# Designing a minibinder against a DUF4442 domain-containing protein

A methionine on one helix of this target, a DUF4442 domain-containing protein, offers a flexible, oily side chain for a binder to close around. The starting design, a helical minibinder of 65 residues, meets it with both its second and third helices.

Target sequence: MLNKLPAAFFAGLRIEFFNETKAAVAVKQKWFNKNPFGSVYFAVLTMAAEMSTGVLCMANIYKRNPAVSMLVIKTEAVFYKKATGKILFTCLNGTAITALIDDAIATGEGRTIACQSTGRNEAGEIVAEIYCTWSFKVKTIKQ

Starting binder: DDDDEDEEYKEFKEVEAELQEAYDNGNEEKVVEIVMKTAKESDNEDIISYAFFIAMQMLSSEENQ

That residue is target Met58. It belongs to a largely hydrophobic surface that includes target Phe18, Met51, Val55 and Tyr62, bordered by a strand carrying target Arg14 and Ile15. Every structure and outcome here is a computer prediction, not a laboratory measurement. Mutations always refer to the binder, and each design is built on the best design so far and compared with it.

1. What does M36V+E62W do to the starting design? The modelled interface deteriorates sharply, and no reliable binding arrangement emerges. Binder Met36, on helix 2, originally rests against target Phe18, Ala59 and Tyr62, while binder Glu62 only grazes target Leu71. Valine may be too short to replace the methionine, but the bulky new tryptophan could also be responsible.

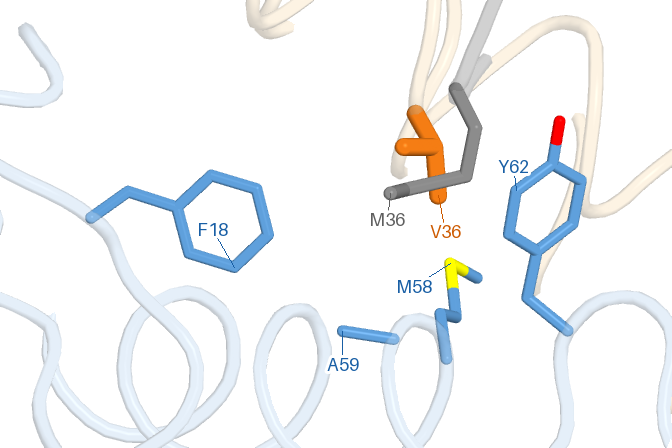
M36V beside target Phe18, Ala59 and Tyr62, with the old side chain in gray, the new one in orange and target residues in blue. These views use one predicted model apiece and draw its polar contacts as dashes; a bond that most other predictions lack is treated as absent in the text.

2. How does M36Y+D46N+L59R fare? It ranks far worse, again without a dependable placement on the target. Tyrosine puts a rigid ring at binder position 36, asparagine removes the charge that paired with target Arg14, and arginine brings a charge to where leucine lay against target Met58 and Met70. Any of these could do the damage.

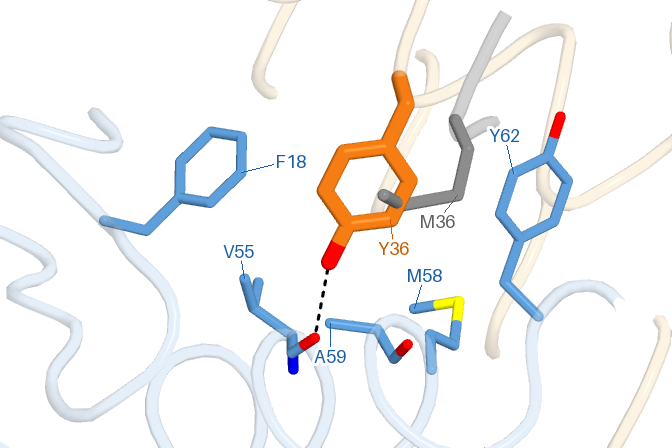
M36Y among target Phe18, Val55, Met58, Ala59 and Tyr62.

3. What comes of D2S+E45K+S49T+F53H? The modelled interface improves, and these mutations are carried forward. The binder shifts, and on helix 3 its Lys45 exchanges glutamate's salt bridge to target Arg14 for one to target Glu16, adding a hydrogen bond to that residue's backbone. Binder Thr49 keeps serine's hydrogen bond to the backbone of target Ile15 and, with an extra methyl group, also packs against target Arg14, Ile15 and Met51. Binder His53 gives up most of phenylalanine's packing and Ser2 makes no lasting contact, so the closer hold on the strand is the likeliest explanation.

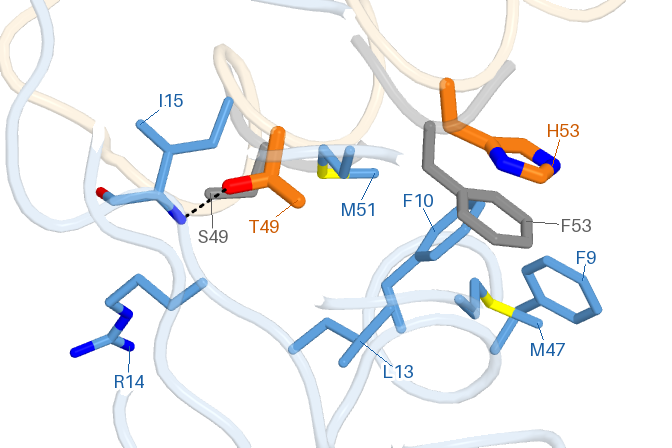
S49T and F53H with target Arg14, Ile15, Met47 and Met51.

4. Does Y50G+H53F make a difference? The ranking hardly moves, so neither mutation is kept. The restored binder Phe53 reaches target Phe10, Met47 and Met51, while glycine loses the tyrosine's contact with target Pro6. A gain and a loss may cancel, or neither position may matter much.

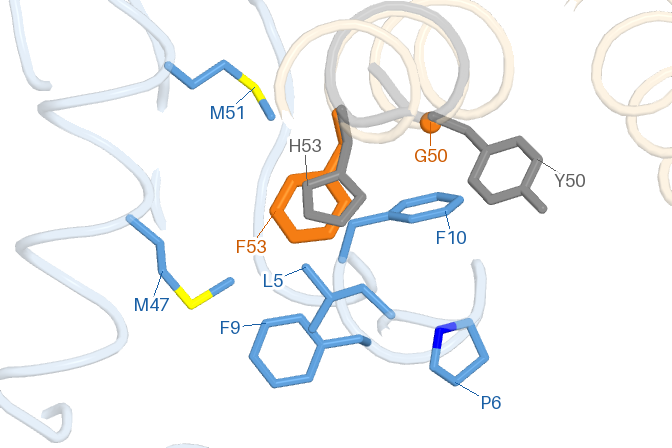
H53F and Y50G near target Pro6, Phe10, Met47 and Met51.

5. What about E29T+E33Y+V35Y+T49Y? This design ranks far worse and cannot be placed with confidence. All the replaced residues touched the target, including binder Val35 against target Met58 and binder Thr49 against the strand. Tyrosines may overcrowd these snug sites, though no single mutation can be blamed.

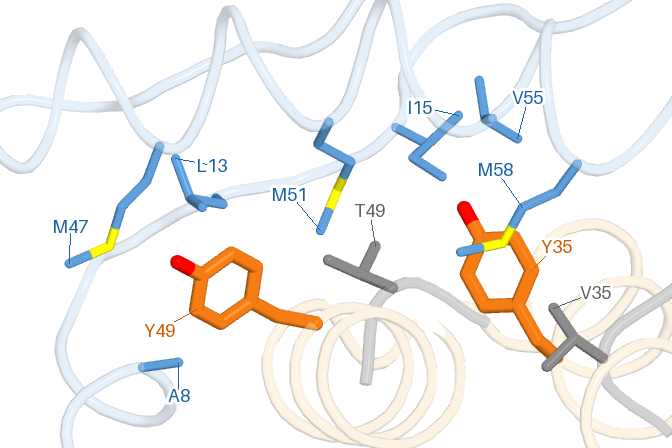
T49Y and V35Y with target Leu13, Ile15, Met51 and Met58.

6. Where does D6Y+M56L lead? The modelled interface holds level, and the best design so far stands. On helix 3, binder Met56 touches target Glu50, Met51, Gly54 and Trp134, whereas leucine settles on target Met51, Gly54 and Met58. Binder Glu63 also leaves target Leu71, and binder position 6 stays out of contact. One hydrophobic side chain seems able to stand in for the other.

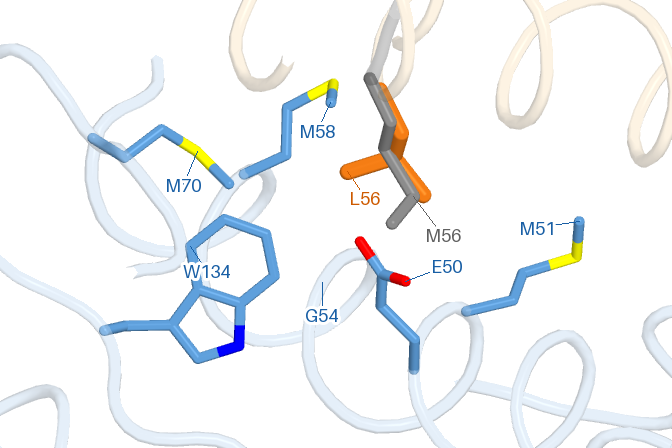
M56L among target Glu50, Met51, Gly54, Met58 and Trp134.

7. What happens with Y9H+E28D+M36W? The ranking falls steeply. The contacts do not explain why: binder Trp36 still meets target Phe18, Ala59 and Tyr62, binder Asp28 keeps the salt bridge to target Lys139, and binder position 9 has no lasting contact either way. Strain from fitting the large tryptophan ring is one possibility.

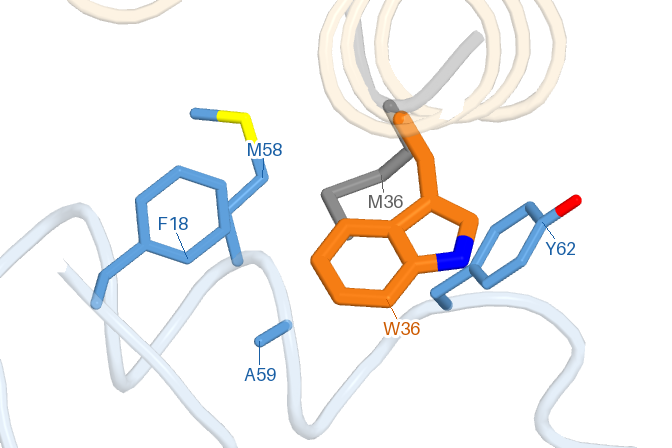
M36W beside target Phe18, Met58, Ala59 and Tyr62.

8. How does D1S+F12M+S60Q compare? It ranks better and becomes the best design so far. Binder Ser60, late in helix 3, only brushed target Leu71. The longer glutamine lies against it and hydrogen bonds to the backbone of target Val72. Neither Ser1 nor Met12 of the binder holds a steady contact, which points to this new link to a second strand as the probable gain.

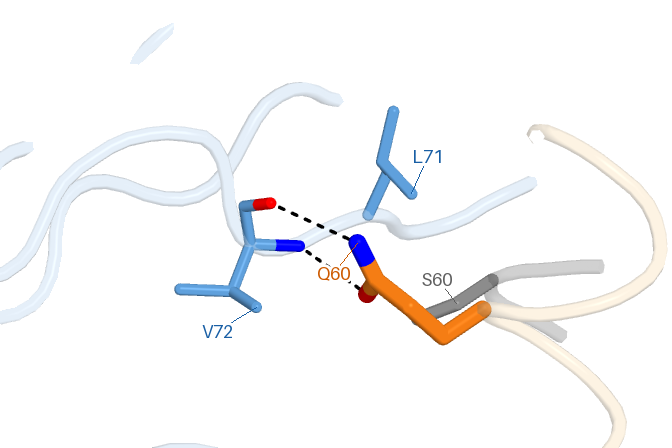
S60Q with target Leu71 and Val72.

9. What is the effect of V35P+A55M? The modelled interface deteriorates badly. Proline loses valine's contact with target Met58, although binder Met55 still touches that residue as alanine did. Further off, binder Val32 leaves target Tyr62 and binder Gln60 loses its hold on the strand. Proline lacks the backbone hydrogen that a helix relies on and may distort helix 2, or the larger methionine may push the surfaces apart.

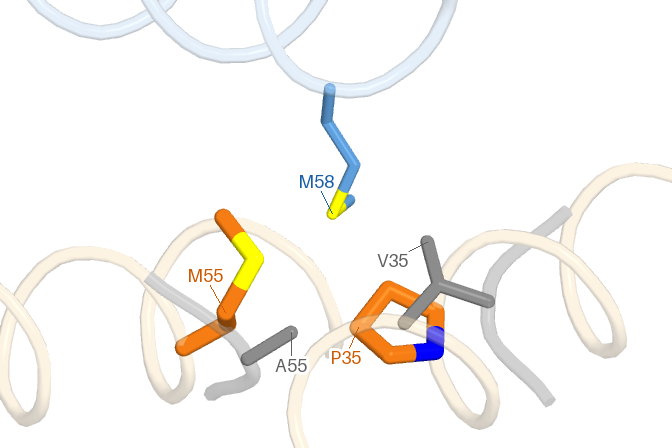
A55M and V35P around target Met58.

10. And H53F+M56L? The pair ranks about the same and is set aside. Binder Phe53 makes fuller contact with target Met51 than histidine does, while binder Leu56 again trades target Glu50 and Trp134 for Met58. Together with designs 4 and 6, this suggests that both positions have some latitude.

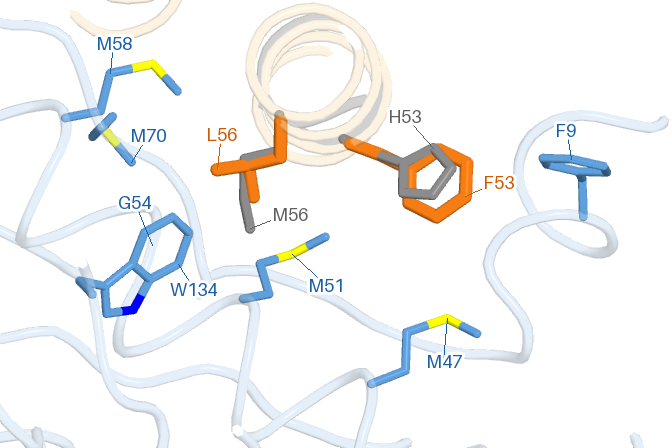
M56L and H53F near target Met51, Gly54, Met58 and Trp134.

11. What follows from Y23F+D24Y+V32Y+K45I? The result ranks far worse. Binder Ile45 still lies along the strand but cannot make lysine's salt bridge or hydrogen bond to target Glu16. On helix 2, binder Tyr32 touches target Met70 in place of Tyr62, and binder Val35 comes away from target Met58. The helix 1 mutations make no steady contact, so lost polar bonds and crowding at position 32 are the main suspects.

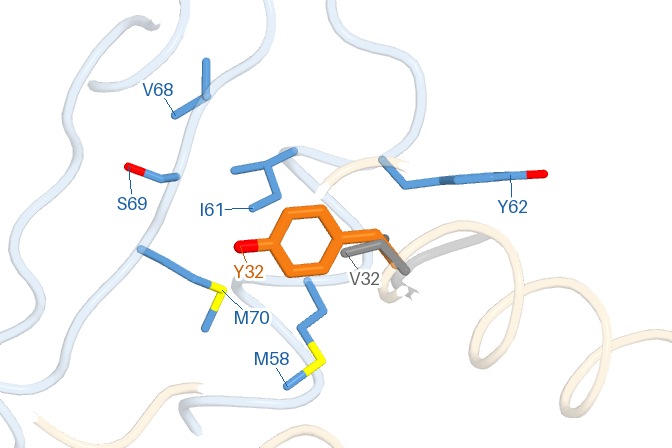
V32Y among target Met58, Ile61, Tyr62 and Met70.

12. How does A17Y+H53I+Q60I+E63L turn out? The modelled interface deteriorates. Binder Ile53 packs against target Met51, binder Leu63 keeps the contact with target Leu71, and binder Tyr17 stays clear. Isoleucine at binder position 60, however, has no side-chain amide to bond with the backbone of target Val72. That loss plausibly contributes, as may the reduced packing by binder Val35 and Thr49.

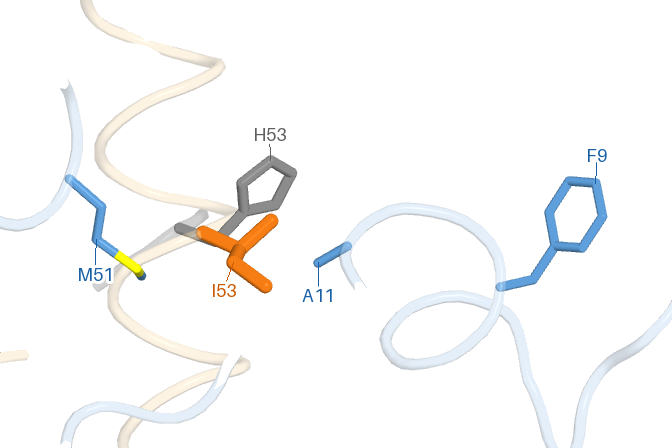
H53I with target Phe9, Ala11 and Met51.

13. What does Q20M+H53W+M56Y bring? The ranking is essentially unchanged, and the mutations are not retained. Binder Trp53 spreads over target Phe9, Phe10, Met47 and Met51, and binder Tyr56 hydrogen bonds to target Glu50, while binder Met20 sits outside the interface. Contacts with target Leu13, Phe18 and Ile61 slip elsewhere, so the larger rings appear to redistribute packing with no net benefit.

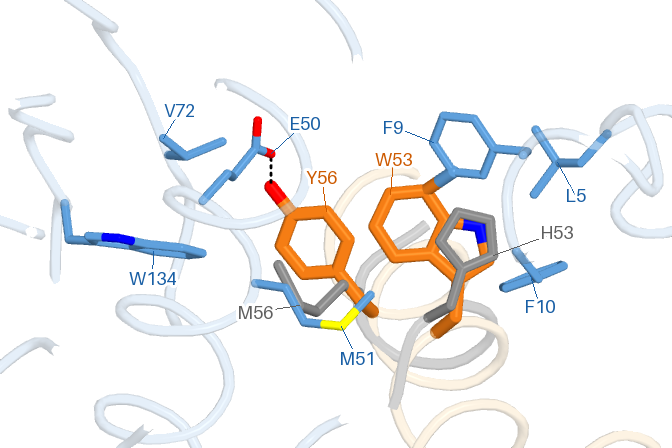
M56Y and H53W near target Phe9, Phe10, Glu50, Met51 and Trp134.

14. Where does K45L+I54M+M58E land? It ranks far worse. Binder Leu45 touches target Arg14 but loses every link to target Glu16. The binder shifts, and its Val32 and Val35 leave target Met58. The binder's own positions 54 and 58 have no steady contact before or after, so losing the lysine is the likeliest cause, in keeping with design 11.

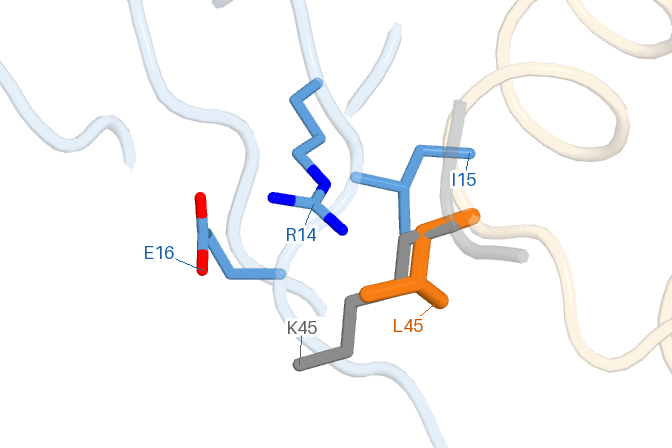
K45L beside target Arg14, Ile15 and Glu16.

15. What does F52V+E62L do? The modelled interface improves, and both mutations are kept. In the middle of helix 3, binder Phe52 touched target Ile15, Phe18, Val55 and Met58, whereas valine fits against target Ile15, Met51 and Val55. Binder Met56 now reaches target Met58, and binder Glu63 gains target Ser69 and a salt bridge to target Lys139. The smaller side chain may let the helix settle more closely. Binder Leu62 makes no lasting contact, though it could help indirectly.

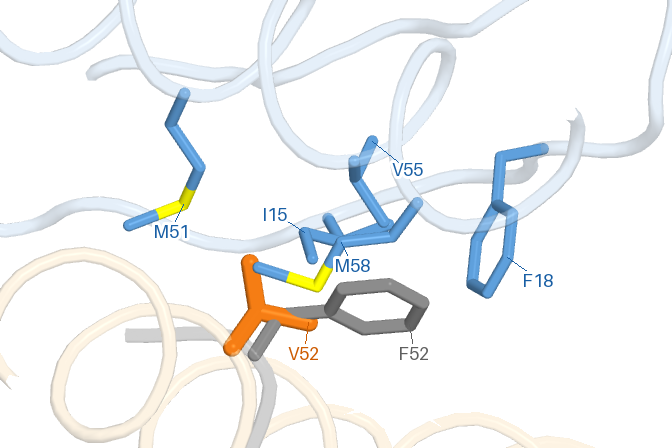
F52V among target Ile15, Phe18, Met51, Val55 and Met58.

16. Does K40E+M56L alter the picture? It ranks level with the best design so far, which stays in place. Binder Glu40 merely skims target Tyr62. Binder Leu56 keeps target Met51, Gly54 and Met58 while giving up Glu50 and Trp134, suggesting once more that methionine's extra reach is dispensable.

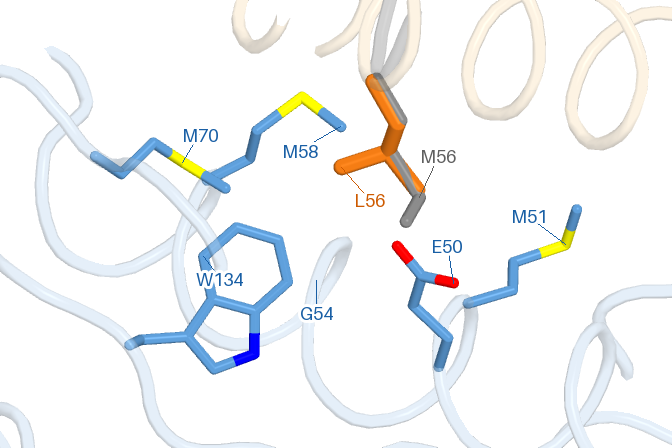
M56L with target Glu50, Met51, Gly54, Met58 and Trp134.

17. How about V32Y+L59M+E63K? This combination ranks worse. Binder Tyr32 again swaps target Tyr62 for Met70, and binder Met59 loses target Met58 and only grazes target Met70. Reversing the charge at binder position 63 removes the salt bridge to target Lys139, and a hydrogen bond to target Ser69 goes too. Binder Gln60 also loses its backbone bond, so the cost may be spread across several sites.

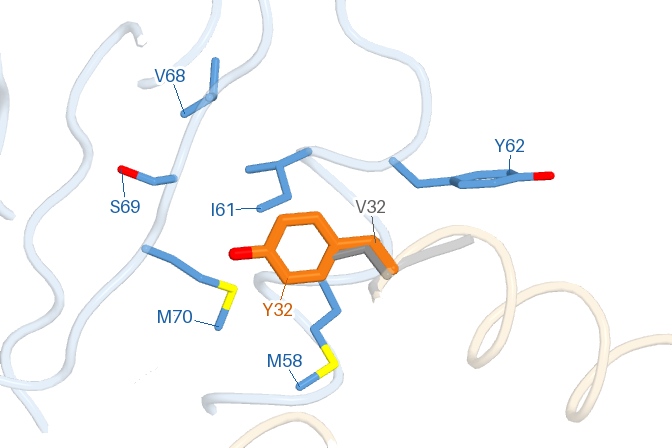
V32Y beside target Met58, Ile61, Tyr62 and Met70.

18. What results from Y9L+M36I+V52A+M56L? The modelled interface is about as good as before, and the mutations are not adopted. Binder Ile36 keeps methionine's contacts with target Phe18, Ala59 and Tyr62, binder Leu56 packs as in earlier designs, and binder Leu9 stays out of contact. Binder Ala52 touches the target only lightly, and binder Ala55 leaves target Met58. Bulk at position 52 therefore seems unnecessary.

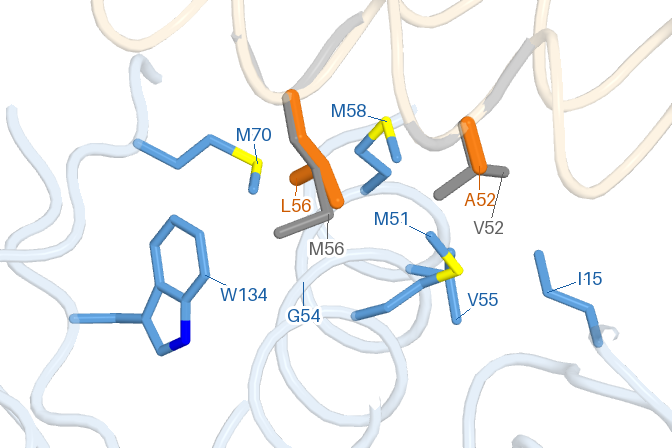
M56L and V52A near target Ile15, Met51, Val55 and Met58.

The best design overall is design 15, which carries D1S+D2S+F12M+E45K+S49T+F52V+F53H+S60Q+E62L. It ranks far better than the start, and its interface is predicted with confidence.

Final binder: SSDDEDEEYKEMKEVEAELQEAYDNGNEEKVVEIVMKTAKESDNKDIITYAVHIAMQMLQSLENQ

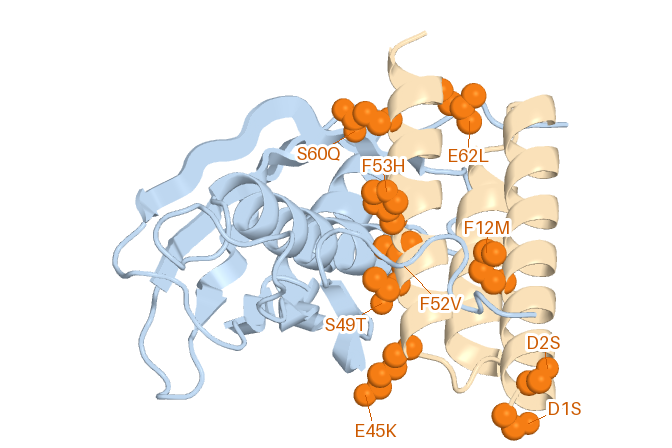
The whole final complex, with the target in pale blue, the binder in pale orange and side chains that differ from the start as orange spheres.

The predictions favor a binder that covers this target's hydrophobic surface with modestly sized, nonaromatic side chains. Binder Val32, Val35, Ala55, Met56 and Leu59 surround target Met58. Methionine or isoleucine suits binder position 36, against target Phe18 and Tyr62, and valine or alanine suits position 52. Binder positions 53 and 56 are more forgiving and accept even large rings.

Around that core, the predictions favor polar side chains that reach the target's strands and nearby charges. On one side, binder Lys45 pairs with target Glu16, binder Asp46 with target Arg14, and binder Thr49 with the backbone of target Ile15. On the other, binder Gln60 bonds to the backbone of target Val72, and binder Glu28 and Glu63 pair with target Lys139.

Because the mutations came in groups, the warnings are inferences. The predictions argue against aromatic rings at binder positions 32, 35, 36 and 49, valine at 36, proline within helix 2, positive charge at 59 or 63, and hydrophobic replacements for Lys45 or Gln60.